Interviewer: The site mixes exposed acidic side chains and loop backbone with hydrophobic patches, so a binder has to satisfy polar groups while covering nonpolar ones. It belongs to a ribosomal L7Ae/L30e/S12e/Gadd45 family protein from Bacillota.

The target sequence is: MKDKVLNYLGLAARGRLLVSGYNTCVFMIDKRKVRLLVIAEDLSENSIKKITGIAERKNVPYRIYGSMRELSHMTGKTDSGIFGVTDENLAKVISEKIDHRES

The starting nanobody is: QVQLVESGGGLVQPRGSLRLSCAASGFTSSIYRMSWYRQAPGKEREMVSTIGTSSGWTNYSDSVKGRFTISRDNAKNTVYLHMNSLKPEDTAVYYCNAATTPSSPWGQGTQVTVSS

Predicted starting complex, target first:
């Protein structure tokens, strides 16, 4: 457990403040429930373009961070590379940890 | 908005080693992975190795697995390709690629030649 971002995503999952999967995340974006979208960096380019295009059109913040394996393991959500954080405060914390970690 | 500069190519004997470098500048916080590709004369450009910028996730083509290692220095925004046990078949121009949104810029390329 060396990665604080992954730990916060795990906390979001345990608190039922995290949704996962392309279809679920798109549905929740349309309901204006997603405060931050977290996208695995090892998804295909087509998948990344597709979901980031939706996020941009709907004005939803997103970050591309982590691998599918790490994100799935830490969150307990199976077989997913796309996650939606639904809590605004937790979304802000996660965004800040990602931004300060990279540069 | 992201610029990439490769270096470290050259002429090397079989079973020799080289280290390629790719320095990124500009809006580097947008980069979520960096890759090495190569293109030999008369062939299509092919993926060699990829590294994620946050997770340390790596991937290698079968032809270089066990011989090449990709690594990253976050502080310098630089990615390295450590090439060992080089073969004449590794002769190519090696290109660095950075994946960002909305673009995926390429470096100018650096020549690696393995003499026989």

Numbering runs sequentially along each chain, with no antibody scheme. How do they meet?

Designer: Every structure and outcome here is computed, so statements about binding are predictions rather than measurements. In the binder's CDR1, Y32 rests on target E41, I48 and I64, while R33 hydrogen-bonds to the backbone of target E41 and L43 and forms a salt bridge with E45. In CDR2, S54 and S55 hydrogen-bond to target E41, and W57 lies against target D42 and S67. In CDR3, T101 hydrogen-bonds to target Y62. Each variant is compared with the template, the best design so far.

Interviewer: What happens with Y32N, R33S and G52K in the binder?

Designer: This variant is predicted to destabilize the complex greatly, and it has no reliable pose. It gives up the tyrosine ring and the arginine's polar contacts, and adds a lysine in CDR2 where glycine only grazes target E41. Their separate effects cannot be told apart.

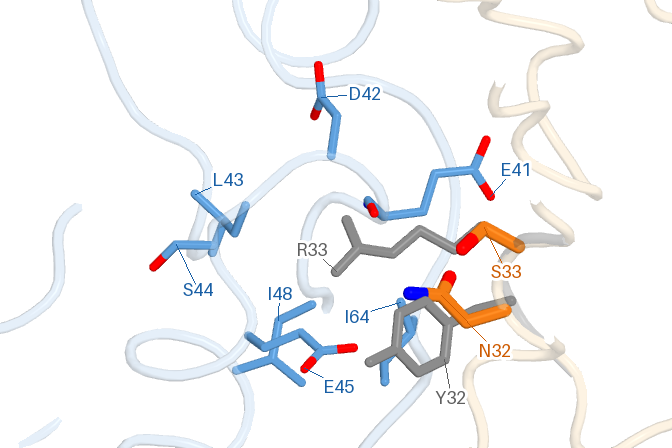
Y32N and R33S near target E41, L43, E45, I48 and I64, with the variant laid onto the template's pose, old side chains gray, new ones orange and target residues blue. Only one of the repeated predictions is pictured each time, with dashes for its possible hydrogen bonds; the discussion ignores those that don't recur across predictions.

Interviewer: And Y32L alone?

Designer: It is predicted to destabilize the complex severely. No dependable arrangement emerges. Leucine is hydrophobic, but probably lacks the reach and flat face with which tyrosine spans target E41, I48 and I64.

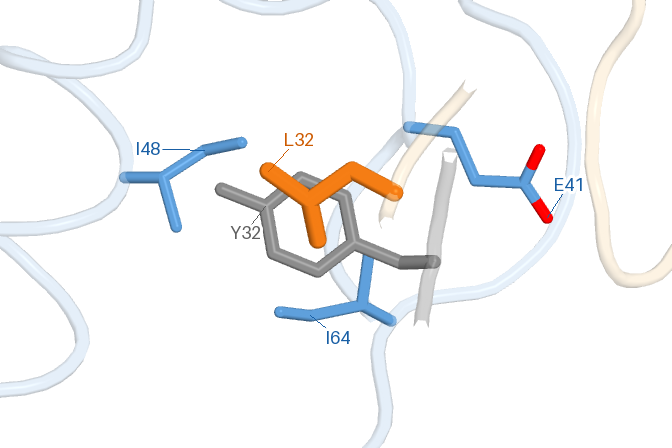
Y32L beside target E41, I48 and I64.

Interviewer: What about G52L?

Designer: That substitution is predicted to destabilize the complex sharply, leaving the binder's placement uncertain. Glycine's faint contact with target E41 does not explain this. A side chain may crowd the neighbouring binder residues or alter the shape of CDR2.

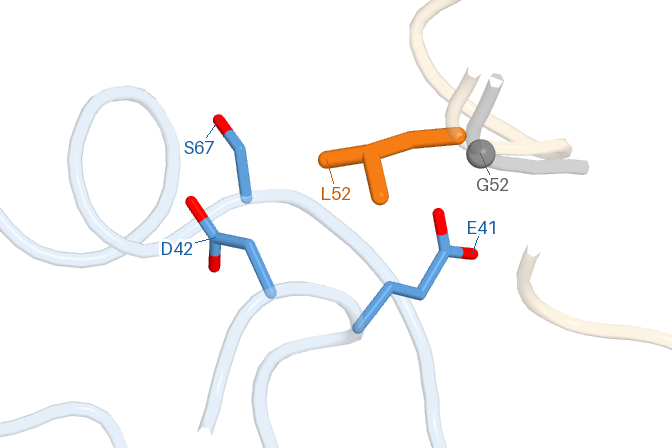
G52L near target E41, D42 and S67.

Interviewer: Suppose Y32V, R33N and G52Y come together?

Designer: Together they are predicted to destabilize the complex greatly. The model finds no convincing fit. Valine and asparagine are much shorter than the CDR1 residues they replace, and tyrosine adds bulk at binder position 52, so lost reach and crowding could both contribute.

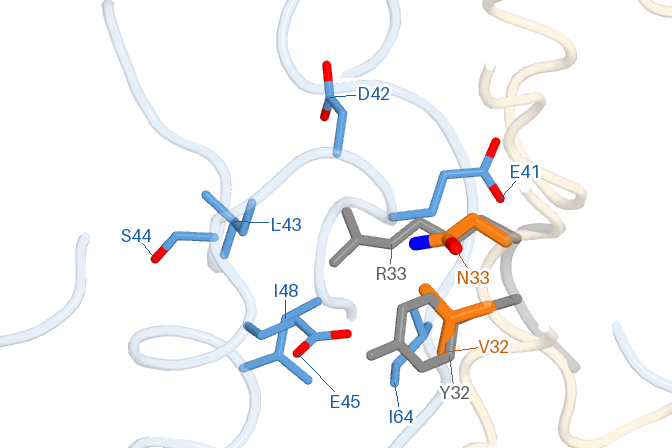
Y32V and R33N near target E41, L43, E45, I48 and I64, with the variant laid onto the template's pose.

Interviewer: How does the variant with T53A, S55W and S104Y fare?

Designer: It is predicted to stabilize the complex greatly, and becomes the template. In CDR2, binder S55 hydrogen-bonds to target E41 and touches G66, whereas W55 trades those bonds for a broad footing on target M1, D3, L6, Y65, G66 and E70. Binder A53 makes a backbone hydrogen bond to target E41, which threonine only brushes. In CDR3, Y104 lies against target E45 and K49, where serine scarcely reaches E45.

The bond from binder T101 to target Y62 is lost. The added aromatic surface plausibly outweighs the missing bonds, though no single substitution can take the credit.

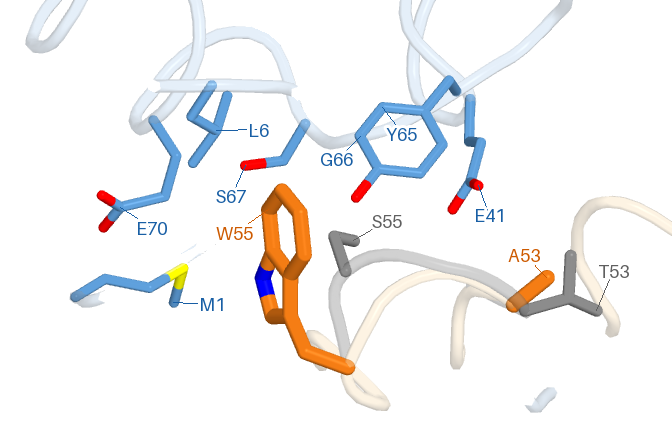
S55W and T53A among target M1, L6, E41, Y65, G66, S67 and E70.

Interviewer: On that template, what do A53W, S54G and Y104S do?

Designer: They are predicted to destabilize the complex severely, with no trustworthy pose. Glycine removes the hydroxyl with which binder S54 bonds to target E41, tryptophan adds bulk next door, and serine withdraws the ring from target E45 and K49. Any of these could be responsible.

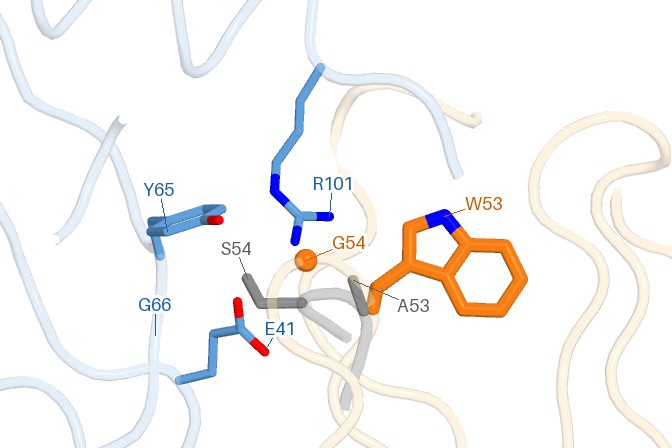
S54G and A53W near target E41, Y65 and G66.

Interviewer: And S54P with T101I and Y104R?

Designer: This combination is predicted to destabilize the complex greatly, and its docking is unresolved. Proline has neither serine's hydroxyl nor a backbone NH to offer target E41. Arginine puts a positive charge near target K49, while isoleucine replaces a threonine now only skimming target Y62 and I64. The causes remain entangled.

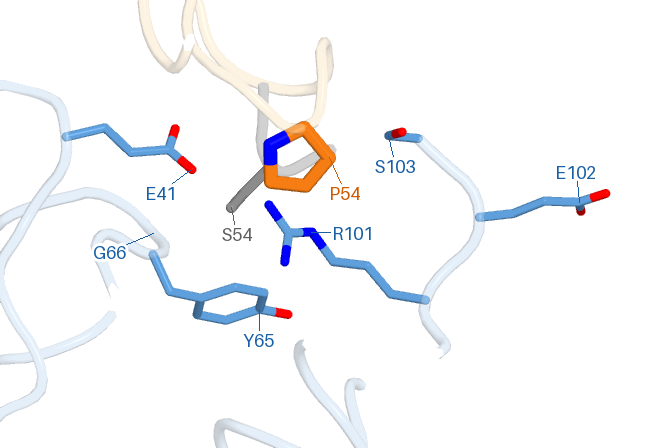
S54P near target E41, Y65 and G66, with the variant laid onto the template's pose.

Interviewer: What does S54D do by itself?

Designer: Even alone, it is predicted to destabilize the complex severely. No credible pose remains. Binder S54 bonds to target E41 through both backbone and side chain, bonds to the G66 backbone, and sits against Y65. Aspartate would replace a hydrogen-bond donor with a negative charge beside E41, which probably disrupts this network.

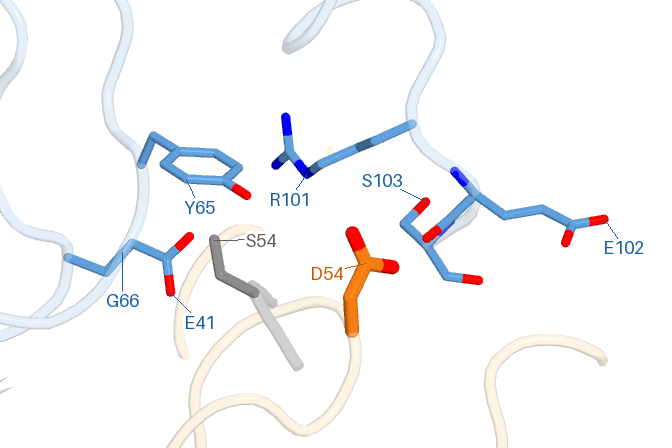
S54D near target E41, Y65 and G66, with the variant laid onto the template's pose.

Interviewer: What about R33L, W55F and Y104F?

Designer: The set is predicted to destabilize the complex greatly, without a settled pose. Leucine cannot reproduce arginine's bonds to the backbone of target E41 and L43. At binder position 55, phenylalanine offers less surface to the patch around target L6 and Y65, and at 104 it drops a hydroxyl. The result judges only the combination.

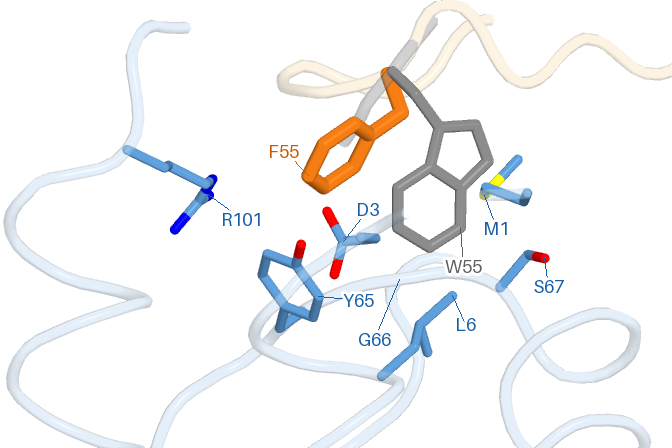
W55F near target M1, D3, L6, Y65 and G66, with the variant laid onto the template's pose.

Interviewer: How does Y32I compare with the template?

Designer: It is predicted to destabilize the complex sharply. As with leucine, the binder cannot be placed reliably. Target I48 and I64 might seem natural partners for isoleucine, but a branched aliphatic side chain apparently cannot stand in for tyrosine across them and E41.

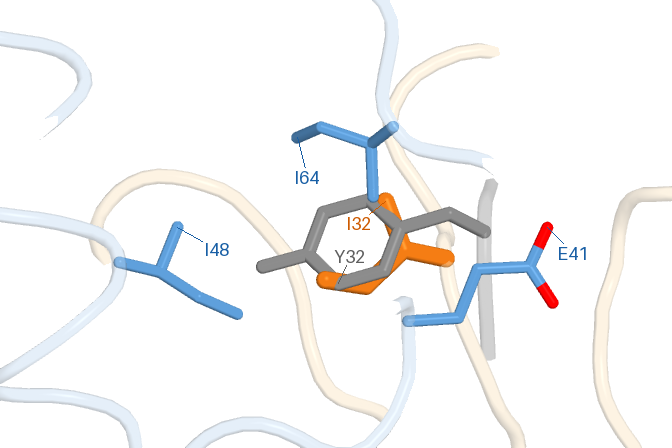
Y32I beside target E41, I48 and I64.

Interviewer: And Y104E?

Designer: Glutamate is predicted to destabilize the complex greatly. It still touches target E45, but loses tyrosine's contact with K49 and brings two negative charges close together. Repulsion and reduced packing are the likely costs.

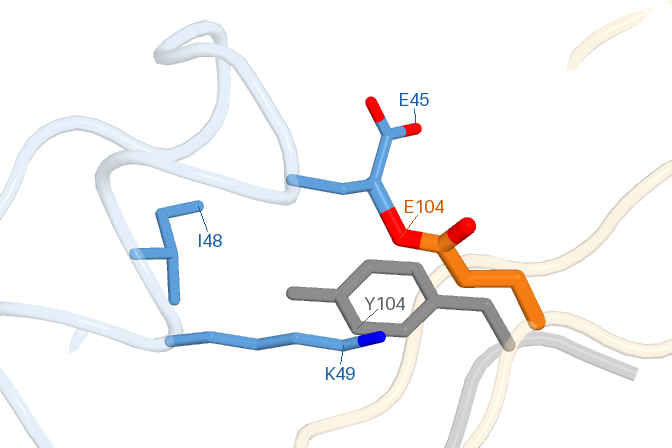
Y104E beside target E45, I48 and K49.

Interviewer: What happens with R33N alone?

Designer: The variant is predicted to destabilize the complex severely, and yields no dependable pose. Asparagine can donate hydrogen bonds, but is probably too short to reach the backbone of target E41 and L43. It also lacks arginine's positive charge beside this acidic stretch.

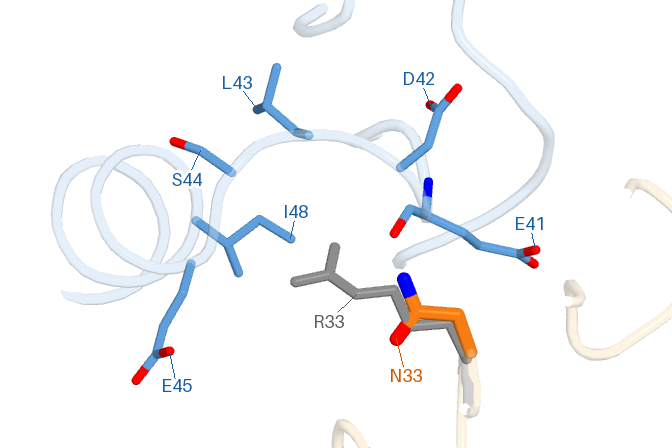
R33N near target E41, D42, L43 and E45, with the variant laid onto the template's pose.

Interviewer: And Y104F alone?

Designer: It is predicted to stabilize the complex by a clear margin, so F104 is carried into the template. The ring keeps its contacts with target E45 and K49 and now meets I48 too. Without the hydroxyl, it may settle more easily against that isoleucine and the carbon chains of the charged residues. This suggests that the earlier loss with R33L and W55F comes from one or both of those substitutions.

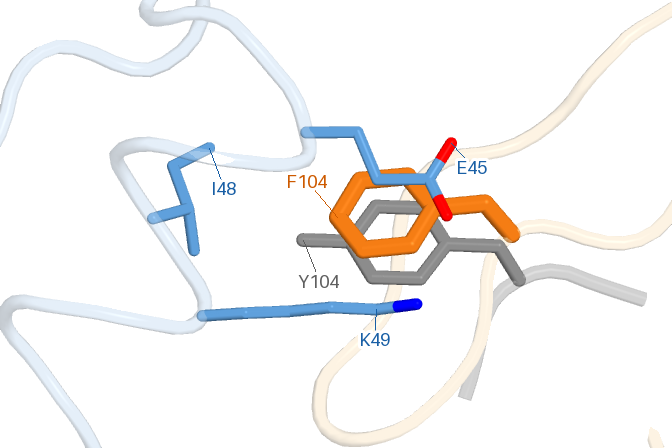
Y104F beside target E45, I48 and K49.

Interviewer: What do I31Y, A53S and W57N give?

Designer: They are predicted to destabilize the complex greatly, and the binder adopts a different pose. Binder position 31 in CDR1, previously without steady contact, now rests on target I48, T52, Y62 and I64. Binder S53 bonds to target Y62 and R63 in place of alanine's bond to E41.

In the template, binder W57 hydrogen-bonds to target E41 and covers E41, D42 and S67, while N57 instead bonds to target D99 and touches H100. The new contacts apparently fail to make up for leaving the E41 loop, but which substitution drives the shift is unclear.

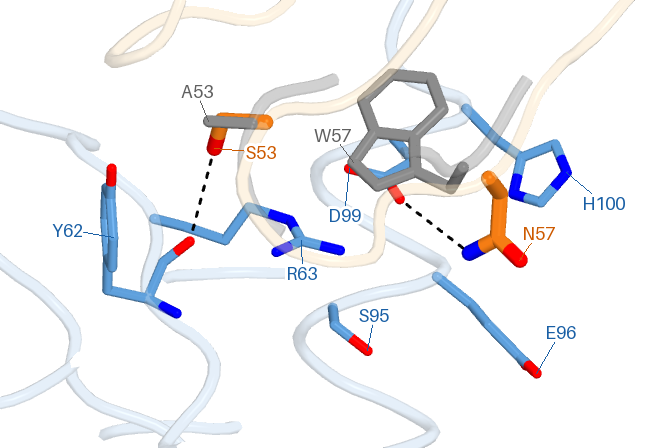
W57N and A53S near target Y62, R63, D99 and H100, with the old binder laid onto the new pose.

Interviewer: How about F104K?

Designer: Lysine is predicted to destabilize the complex severely, leaving no well-defined pose. It could in principle pair with target E45, but it would also approach K49 and give up the ring's packing on I48. With the glutamate result, this suggests the spot suits an uncharged ring better than either charge.

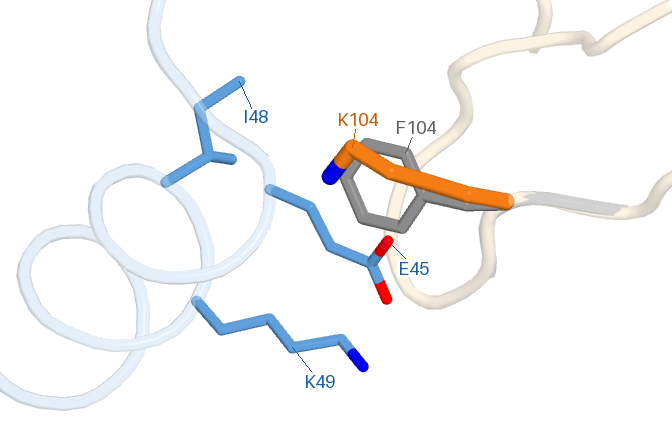
F104K near target E45, I48 and K49, with the variant laid onto the template's pose.

Interviewer: And R33F?

Designer: It is predicted to destabilize the complex greatly. Again the model cannot seat the binder reliably. Phenylalanine supplies bulk but no side-chain donors for the backbone of target E41 and L43, so this position seems to need both reach and hydrogen bonding.

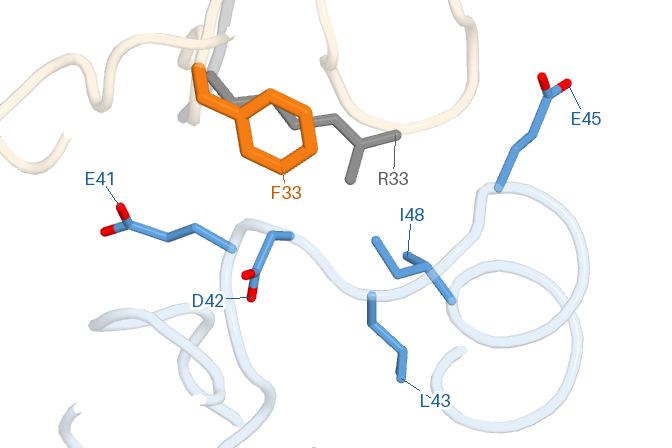
R33F near target E41, D42, L43 and E45, with the variant laid onto the template's pose.

Interviewer: Which design is best overall?

Designer: The one carrying T53A, S55W and S104F relative to the start. It is predicted to form a far more stable complex, and its interface is modelled with confidence.

Its sequence is: QVQLVESGGGLVQPRGSLRLSCAASGFTSSIYRMSWYRQAPGKEREMVSTIGASWGWTNYSDSVKGRFTISRDNAKNTVYLHMNSLKPEDTAVYYCNAATTPSFPWGQGTQVTVSS

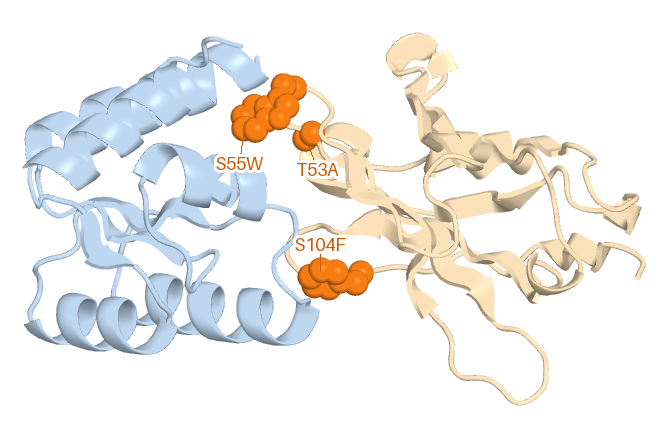
The whole final complex, with the target pale blue, the binder pale orange and the side chains that differ from the start as orange spheres.

Interviewer: So what does this target want from a binder?

Designer: The predictions favor hydrogen bonds around target E41, flanked by aromatic packing. Binder R33 supplies a long donor to the backbone of target E41 and L43, S54 a small neutral hydroxyl, and A53 a backbone bond. Around them, binder Y32 covers target I48 and I64, W55 spreads over the patch around target L6 and Y65, W57 lies on the E41 loop, and F104 meets target E45, I48 and K49. The case for A53 and the two tryptophans rests on contacts and combined substitutions.

The predictions disfavor aliphatic replacements at binder position 32, short or nonpolar side chains at 33, bulk at 52, an acid at 54, and either charge at 104.